# Designing a nanobody against a Sushi domain-containing protein

The target is a Sushi domain-containing protein from Neogobius melanostomus.

Target sequence: YRQYSRSCLFKAISNPASCGSPPPLDNGDFISSATQFEHNTRVDYQCQSKYVMQGGPYKTCLNGVWTGEITCLKPCTINPDLMIPNKIKFKYKKDNKLYIPHNDHLTFACIRGATHDNDVDMRQECVDGVMILPRCV

Starting nanobody, numbered sequentially along the chain: QVQLQESGGGLVQAGGSLRLSCAASGIISRNYVMAWYRQTPGKQRERIAIIDSSGSTDYVDSVKGRFTISRDDAKNTMYLQMNSLIPEDTAVYYCNLLITIDGRITAFWGRGTQVTVSS

A model of the two together, with the target as the first chain:
Amino acid sequence: YRQYSRSCLFKAISNPASCGSPPPLDNGDFISSATQFEHNTRVDYQCQSKYVMQGGPYKTCLNGVWTGEITCLKPCTINPDLMIPNKIKFKYKKDNKLYIPHNDHLTFACIRGATHDNDVDMRQECVDGVMILPRCV
Amino acid sequence: QVQLQESGGGLVQAGGSLRLSCAASGIISRNYVMAWYRQTPGKQRERIAIIDSSGSTDYVDSVKGRFTISRDDAKNTMYLQMNSLIPEDTAVYYCNLLITIDGRITAFWGRGTQVTVSS
């Protein structure tokens, strides 16, 4: 049975707006060649190699607005320029340079003849491109 | 307990400058990393500048050449010099400190300071 004895005037019930190109992502990108996206369309994102995605993996077009938070978290780069001044080396690795993804750990040891100063522990984590290094004297 | 206090925010006209300060108290170790973040309403908080214990710095592209982070270790204070401000720089700016406690990186945050750039 119909119920609208008075007209229901809702200009706000227009077709949901489409979206233009998805927002860019620092250290990543969206995966699509399209330039227009309908309401409720999802677009996948991808981080660069060694970066860890936080949020995602897609954004959604909702009435002309892209929604969903995505961040590509940085790896830590650990090289001799950082280790030599602290008189440390990798404990378990023979490499002279390593890229450590976000949330991964790395263990150091003193070089021969040096002693740990016991300020910063020898096992350290990477947090969004930041690692605090131990020191030997 | 580590505490961070930001200062230096306010209202400024486009093209102007502000200097933010972040004073840290309660720090035991000298080996810490400091950063500035900013957040606009409806957007994710963004790290815009970082400085490590050796004085090495990094910036996001949107602020390179306009903003300069520095630190004064004698005062445990970090600064953000913001030049050539534009309305898009309007945000709450947060001080962040990363330090290792018991082998874990621990983050401390300030309450934030509002920066408003009028056109």

All structures and binding outcomes here are computer predictions rather than measurements.

## The CDR3 tip and position 33 of CDR1

Binder G103, in CDR3, only grazes target D121, R123 and Q124. Is the G103E mutant predicted to bind worse than its parent sequence, the starting nanobody?

Yes, far worse, and it cannot be placed reliably on the target. Glutamate may be repelled by target D121, or the loop may need the small size and flexible backbone of glycine.

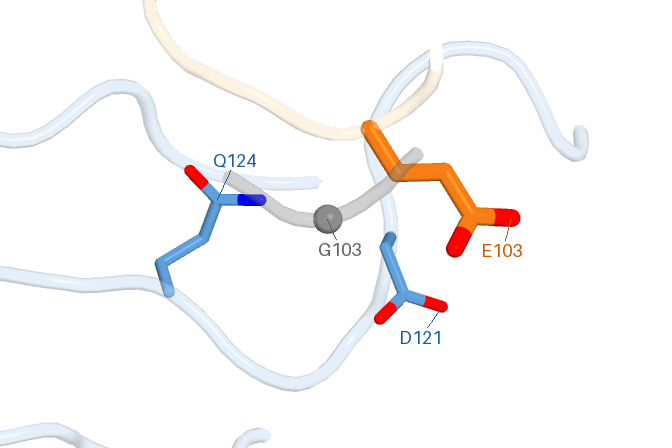
G103E beside target D121 and Q124, with the old side chain in gray, the new one in orange and target residues in blue. These views use one predicted model apiece and draw its polar contacts as dashes; some don't hold up in repeat predictions, and the text doesn't count them.

In CDR1, binder V33 rests against target V130. What happens to predicted affinity when V33M is introduced?

It falls, and no dependable binding arrangement emerges. Methionine is hydrophobic, like valine, but longer and more flexible, so the problem is probably one of fit.

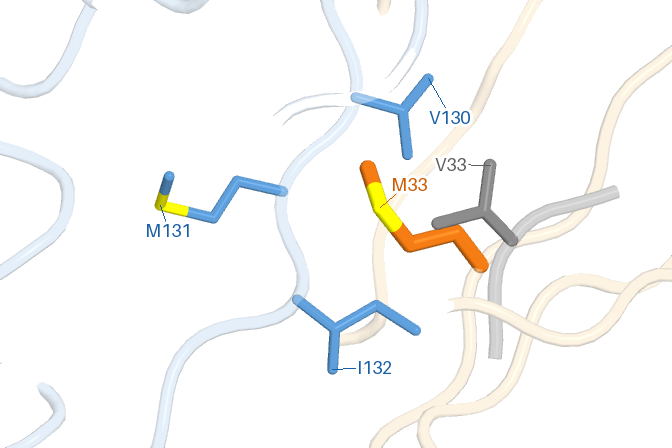
V33M with target V130, M131 and I132.

V33I makes a smaller change at the same contact with target V130, adding a single carbon. Would you expect it to enhance affinity, reduce it or be neutral?

It greatly reduces predicted affinity, again leaving the binder's placement uncertain. With two larger hydrophobic residues both faring worse, the space seems to be sized for valine, which stays.

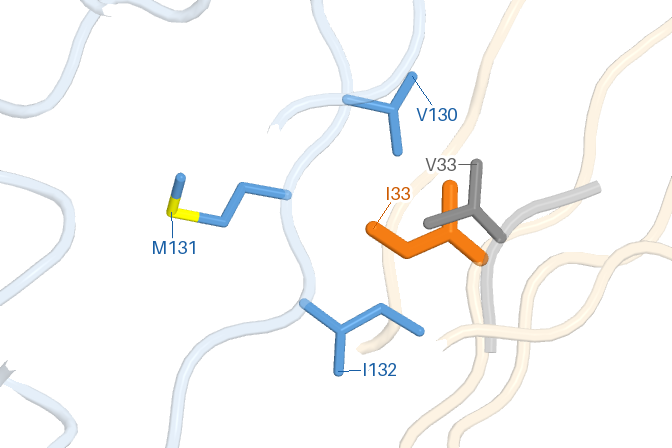
V33I with target V130, M131 and I132.

Back in CDR3, binder D102 makes only glancing contact with another aspartate, target D121. Does D102I weaken or strengthen the modelled association?

It weakens it severely, and there is no trustworthy complex to inspect. Removing one of two neighbouring negative charges might sound helpful, but aspartate often stabilises turns, and a branched, oily isoleucine may distort this part of the loop.

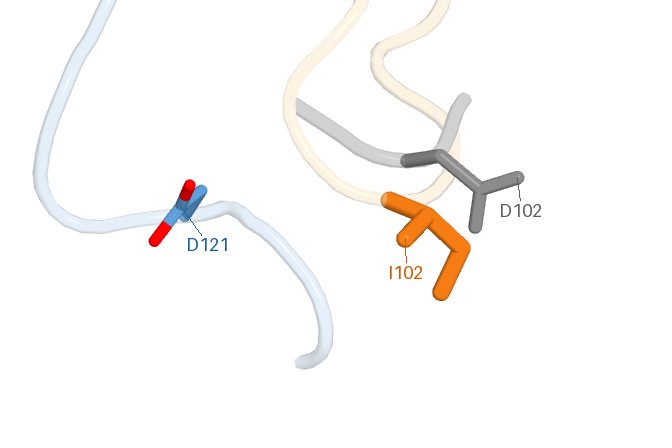
D102I beside target D121.

## CDR1 near target D119, CDR3 near target V130 and Q124

Binder S29 forms a hydrogen bond with target D119. How would you judge the effect of S29N on affinity?

There is no discernible predicted effect, so the parent sequence is kept. N29 has no lasting contact with the target, but binder N31 now hydrogen-bonds to target D119, and binder T100 settles against target V120 and I132. Meanwhile, binder N31 loses its bond to the backbone of target L133, and binder I105 stops packing against target E125. These gains and losses plausibly cancel.

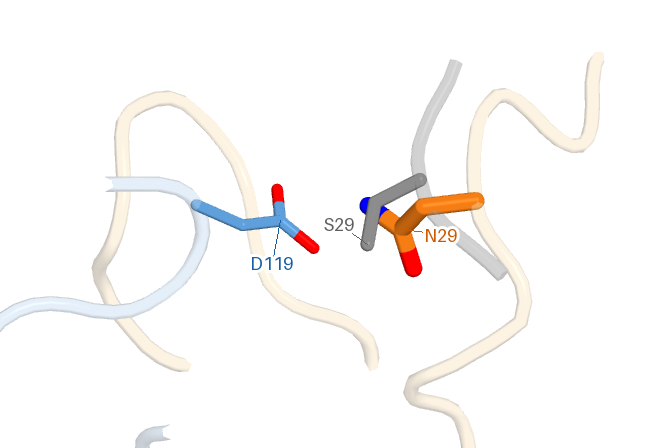
S29N beside target D119.

Binder L98, in CDR3, lies against target V130. Is the L98R mutant expected to bind worse?

Yes, much worse, with no convincing docked position. The likely reason is that arginine brings a long, charged side chain to a hydrophobic contact, where shedding its surrounding water is costly.

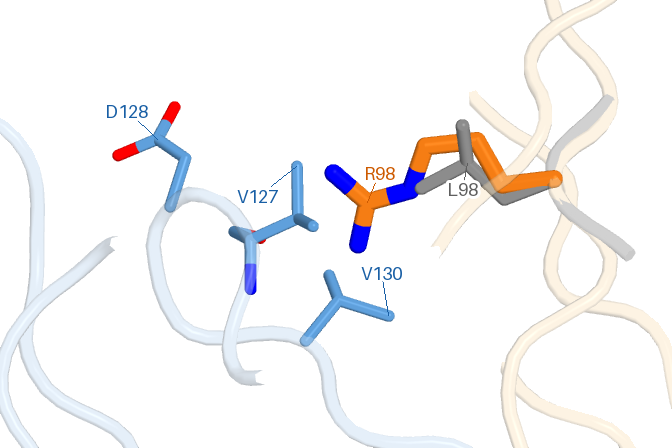
L98R laid onto the parent's pose, with target V127, D128 and V130.

G103Q returns to the binder glycine that skims target D121, R123 and Q124, this time with an uncharged side chain. What happens to computed affinity?

It drops steeply, and the binding geometry is again unresolved. Charge repulsion cannot explain both this mutant and G103E. A lack of room, or a backbone shape that favors glycine, would account for both.

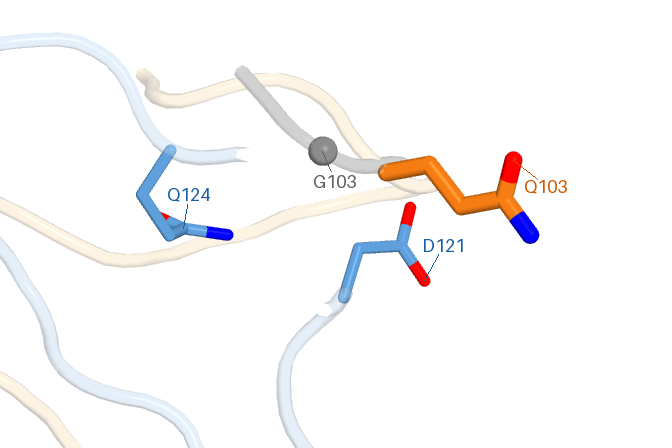
G103Q beside target D121 and Q124.

S29Q exchanges the binder serine that bonds to target D119 for an amide one carbon longer than asparagine. Is this replacement affinity-enhancing, affinity-reducing or neutral?

It is predicted to enhance affinity, and S29Q joins the parent sequence. Q29 itself only brushes target D119, but binder R30 now packs against that aspartate and the backbone of binder N31 hydrogen-bonds to it. Binder V33 also reaches target I132, while binder I105 loses its packing with target E125. The serine's hydrogen bond appears dispensable, and the benefit probably comes from how the rest of CDR1 settles.

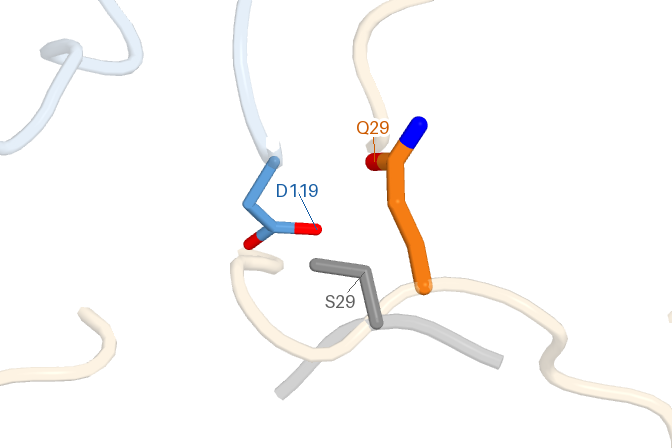
S29Q beside target D119.

## CDR3 along the target strand at E125

In the new parent sequence, binder R104 has only marginal contact with target E125. Does R104T weaken or strengthen the predicted association?

It weakens it greatly. T104 makes no persistent target contact, a backbone-to-backbone hydrogen bond between binder G103 and target E125 disappears, and binder T100 leaves target V120. In the framework, binder R47 ends up near the similarly positive target K74. R104 may help position CDR3, perhaps through attraction to the acidic target E125.

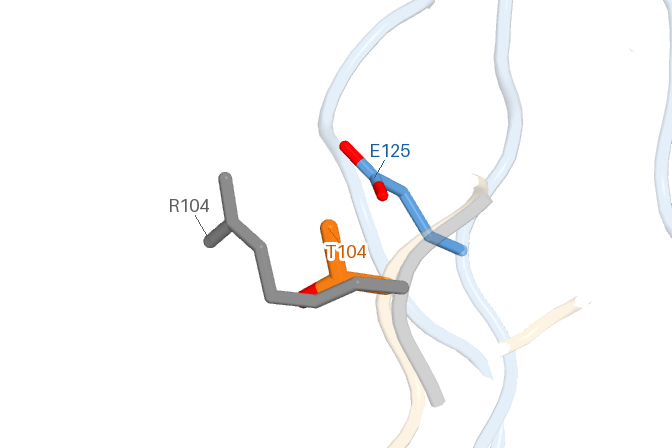
R104T beside target E125.

R104Q puts a longer polar side chain than threonine in place of that arginine at the edge of target E125. What effect would you expect on affinity?

Predicted affinity decreases sharply, and the mutant finds no well-defined position on the target. Length and polarity seem insufficient, which suggests a need for arginine's positive charge or its particular hydrogen bonding.

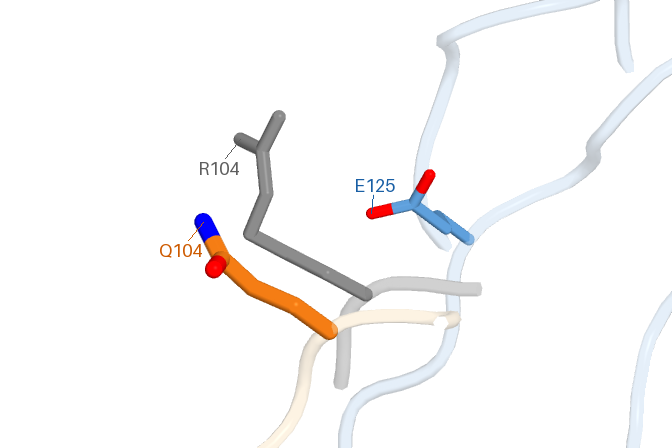
R104Q beside target E125.

Binder I105 hydrogen-bonds through its backbone to target E125 and packs against target V127 and V130. Is the I105L mutant predicted to bind worse?

Yes, worse. L105 keeps those contacts and even adds target I132, but binder T100 loses its packing against target V120 and I132. Binder R47 approaches target K74, while binder D102 moves away from the like charge of target D121. Leucine's different branching may shift the loop, gaining a contact at a neighbour's expense.

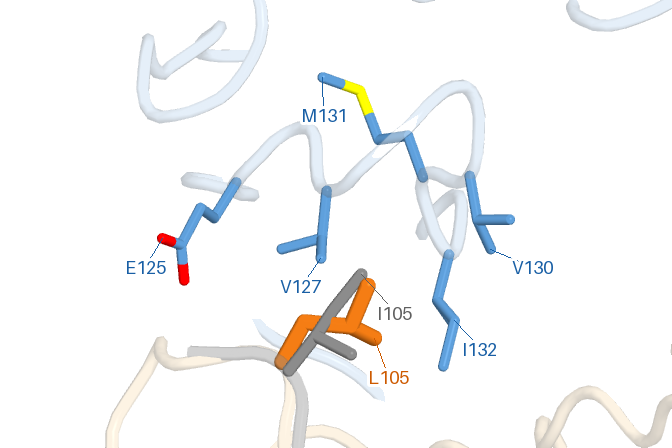
I105L with target E125, V127, V130, M131 and I132.

## Around target V120, V127 and I132

Binder N31 sits against target V120 and I132, bonds to the backbone of target L133, and uses its own backbone to bond to target D119. What happens to modelled affinity with N31H?

It falls a long way. H31 keeps the backbone bond, adds a hydrogen bond to target D119 and packs against target D119, V120 and R135, but gives up target I132 and L133. Binder T100, R47 and D102 show the same changes as with I105L. The ring may be too bulky to sit where asparagine does, disturbing CDR3 as well.

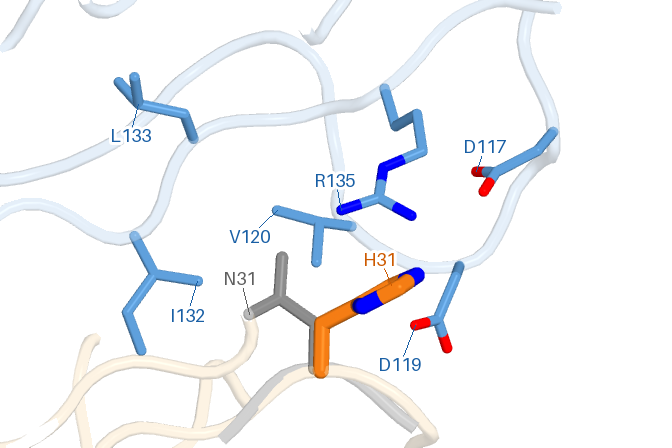
N31H with target D117, D119, V120, I132, L133 and R135.

I105E changes the binder isoleucine that lies on target V127 and V130 and bonds through its backbone to target E125. Would you class it as enhancing, reducing or neutral for affinity?

It is predicted to be strongly affinity-reducing, and no reliable complex results. A carboxylate is a poor partner for two valines, and target E125 may repel it too. Together with I105L, this suggests that both hydrophobicity and shape matter here.

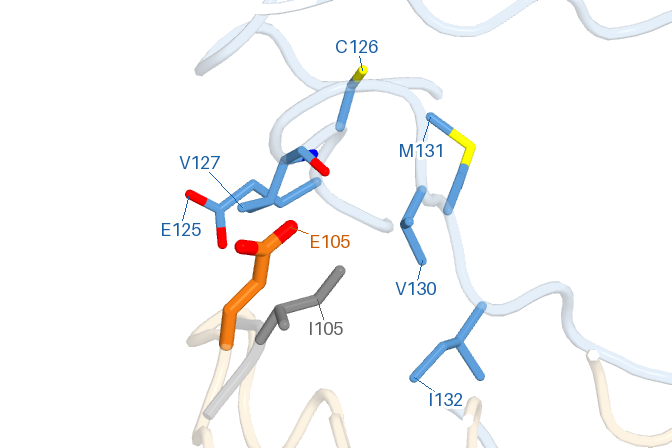
I105E laid onto the parent's pose, with target E125, C126, V127, V130, M131 and I132.

Binder T100 nestles against target V120, Q124 and I132 and hydrogen-bonds to that glutamine. Does T100N weaken or strengthen the computed association?

It weakens it drastically. N100 retains the hydrogen bond but none of the packing. Binder R30 loses its packing against target D119, binder N31 its backbone bond to the same residue, and binder V33 its contact with target I132. Binder R47 again nears target K74. Threonine's methyl group probably supplies a hydrophobic fit that also helps seat CDR1.

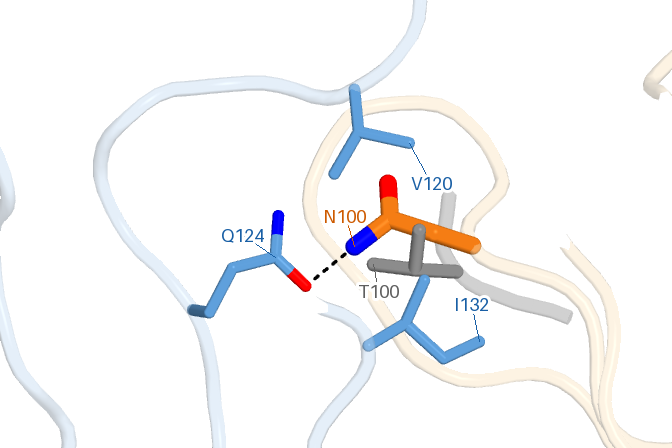
T100N with target V120, Q124 and I132.

## CDR2 and neighbouring CDR1

Binder D52, in CDR2, has no consistent contact with the target. How would you rate the effect of D52Y on affinity?

Predicted affinity increases, and the parent sequence now carries both S29Q and D52Y. Y52 packs against L82 in a target helix, and binder S56 gains a hydrogen bond to the backbone of target D81. Binder N31 adds packing with target D119, and binder R47 with target V130. In exchange, binder N31 lets go of target I132 and L133, and binder Q44 of target E69. The aromatic ring likely helps by extending the interface to a hydrophobic side chain that aspartate could not use.

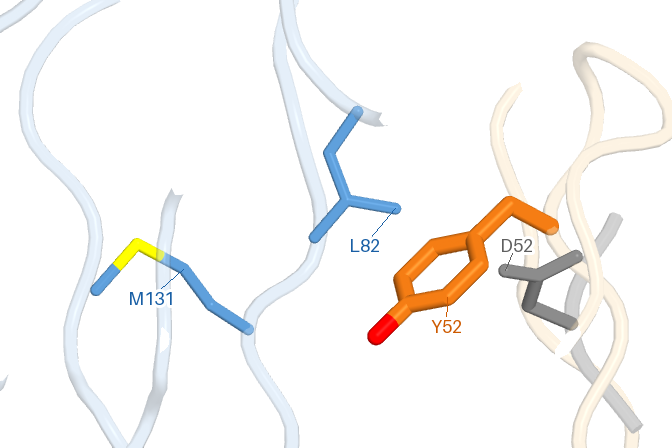
D52Y with target L82 and M131.

Binder N31 now lies against target D119 and V120, bonds to that aspartate through its backbone, and hydrogen-bonds to target R135. Is the N31K mutant expected to bind worse?

Yes, far worse, and its position on the target becomes uncertain. Lysine could in principle pair with target D119, but it would also be near the positive target R135. Since histidine fared badly too, the simplest inference is that this site favors a compact, neutral amide.

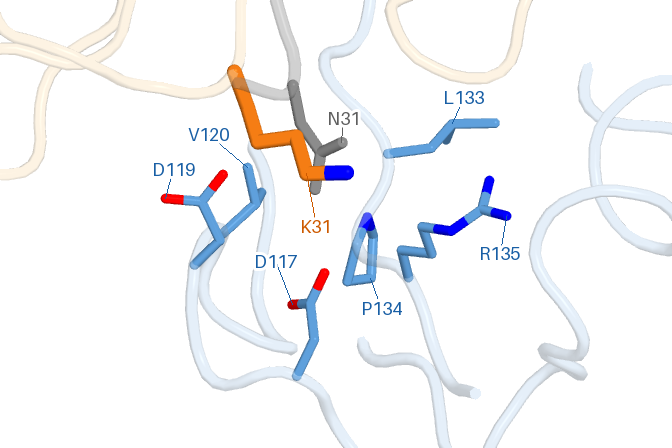
N31K with target D117, D119, V120, L133, P134 and R135.

Binder Y52 leans on target L82, and Y52N substitutes an uncharged residue about the size of the original aspartate. What happens to predicted affinity?

It falls heavily, so tyrosine stays. N52 scarcely reaches target L82, and packing is lost between binder N31 and target D119, binder V33 and target I132, and binder R47 and target V130. Polar contacts return: binder R47 forms a salt bridge with target D128, binder N31 bonds to the backbone of target L133, and binder T100 to target Q124. They apparently do not compensate, which suggests that tyrosine's benefit comes from its ring more than from removing a negative charge.

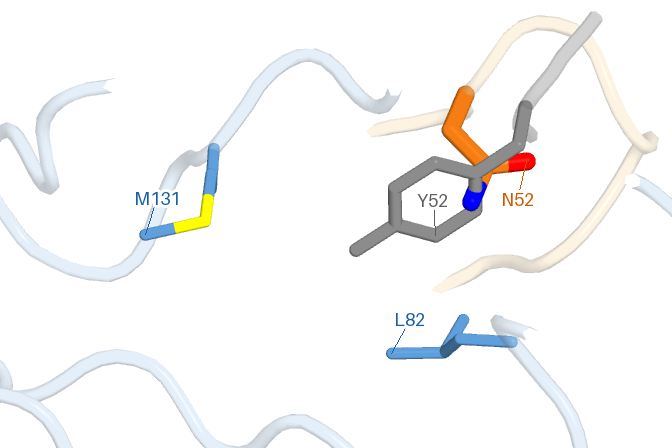
Y52N with target L82 and M131.

## The interface as a whole

The best design carries S29Q and D52Y. It is predicted to bind far better than the starting nanobody, with moderate confidence in the modelled interface.

Final sequence: QVQLQESGGGLVQAGGSLRLSCAASGIIQRNYVMAWYRQTPGKQRERIAIIYSSGSTDYVDSVKGRFTISRDDAKNTMYLQMNSLIPEDTAVYYCNLLITIDGRITAFWGRGTQVTVSS

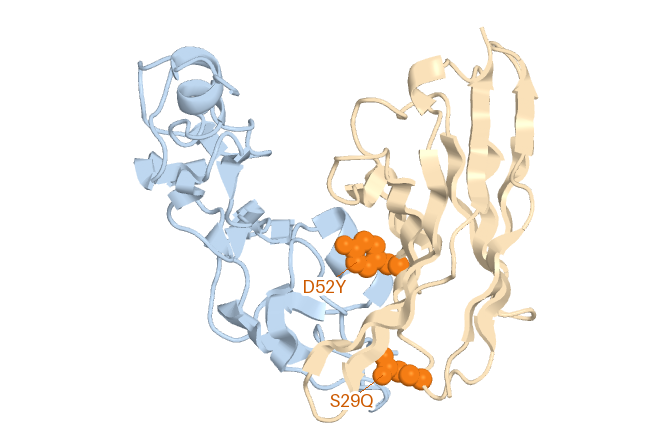
The final complex, with the target in pale blue, the binder in pale orange and the side chains changed by S29Q and D52Y as orange spheres.

The predictions favor closely fitting hydrophobic side chains over target V127, V130 and I132: valine at binder position 33, leucine at 98 and isoleucine at 105. Binder I50 and R47 also lie against target V130, and binder Q44 bonds to target I70 and T71, though none of these three binder positions was varied.

Beside that patch, the predictions favor tyrosine at binder position 52 to reach target L82. Along target D119, V120 and R135 they favor a polar CDR1, with asparagine at 31 and glutamine at 29, which in the final complex rests against target V120. In CDR3 they favor keeping binder T100, D102, G103 and R104, even though the last three have little side-chain contact with the target.

The changes to avoid, by these predictions, are extra bulk at binder positions 31, 33 and 103, charge at 98 or 105, a small polar residue at 52, and replacements that keep a hydrogen bond while giving up the packing around it.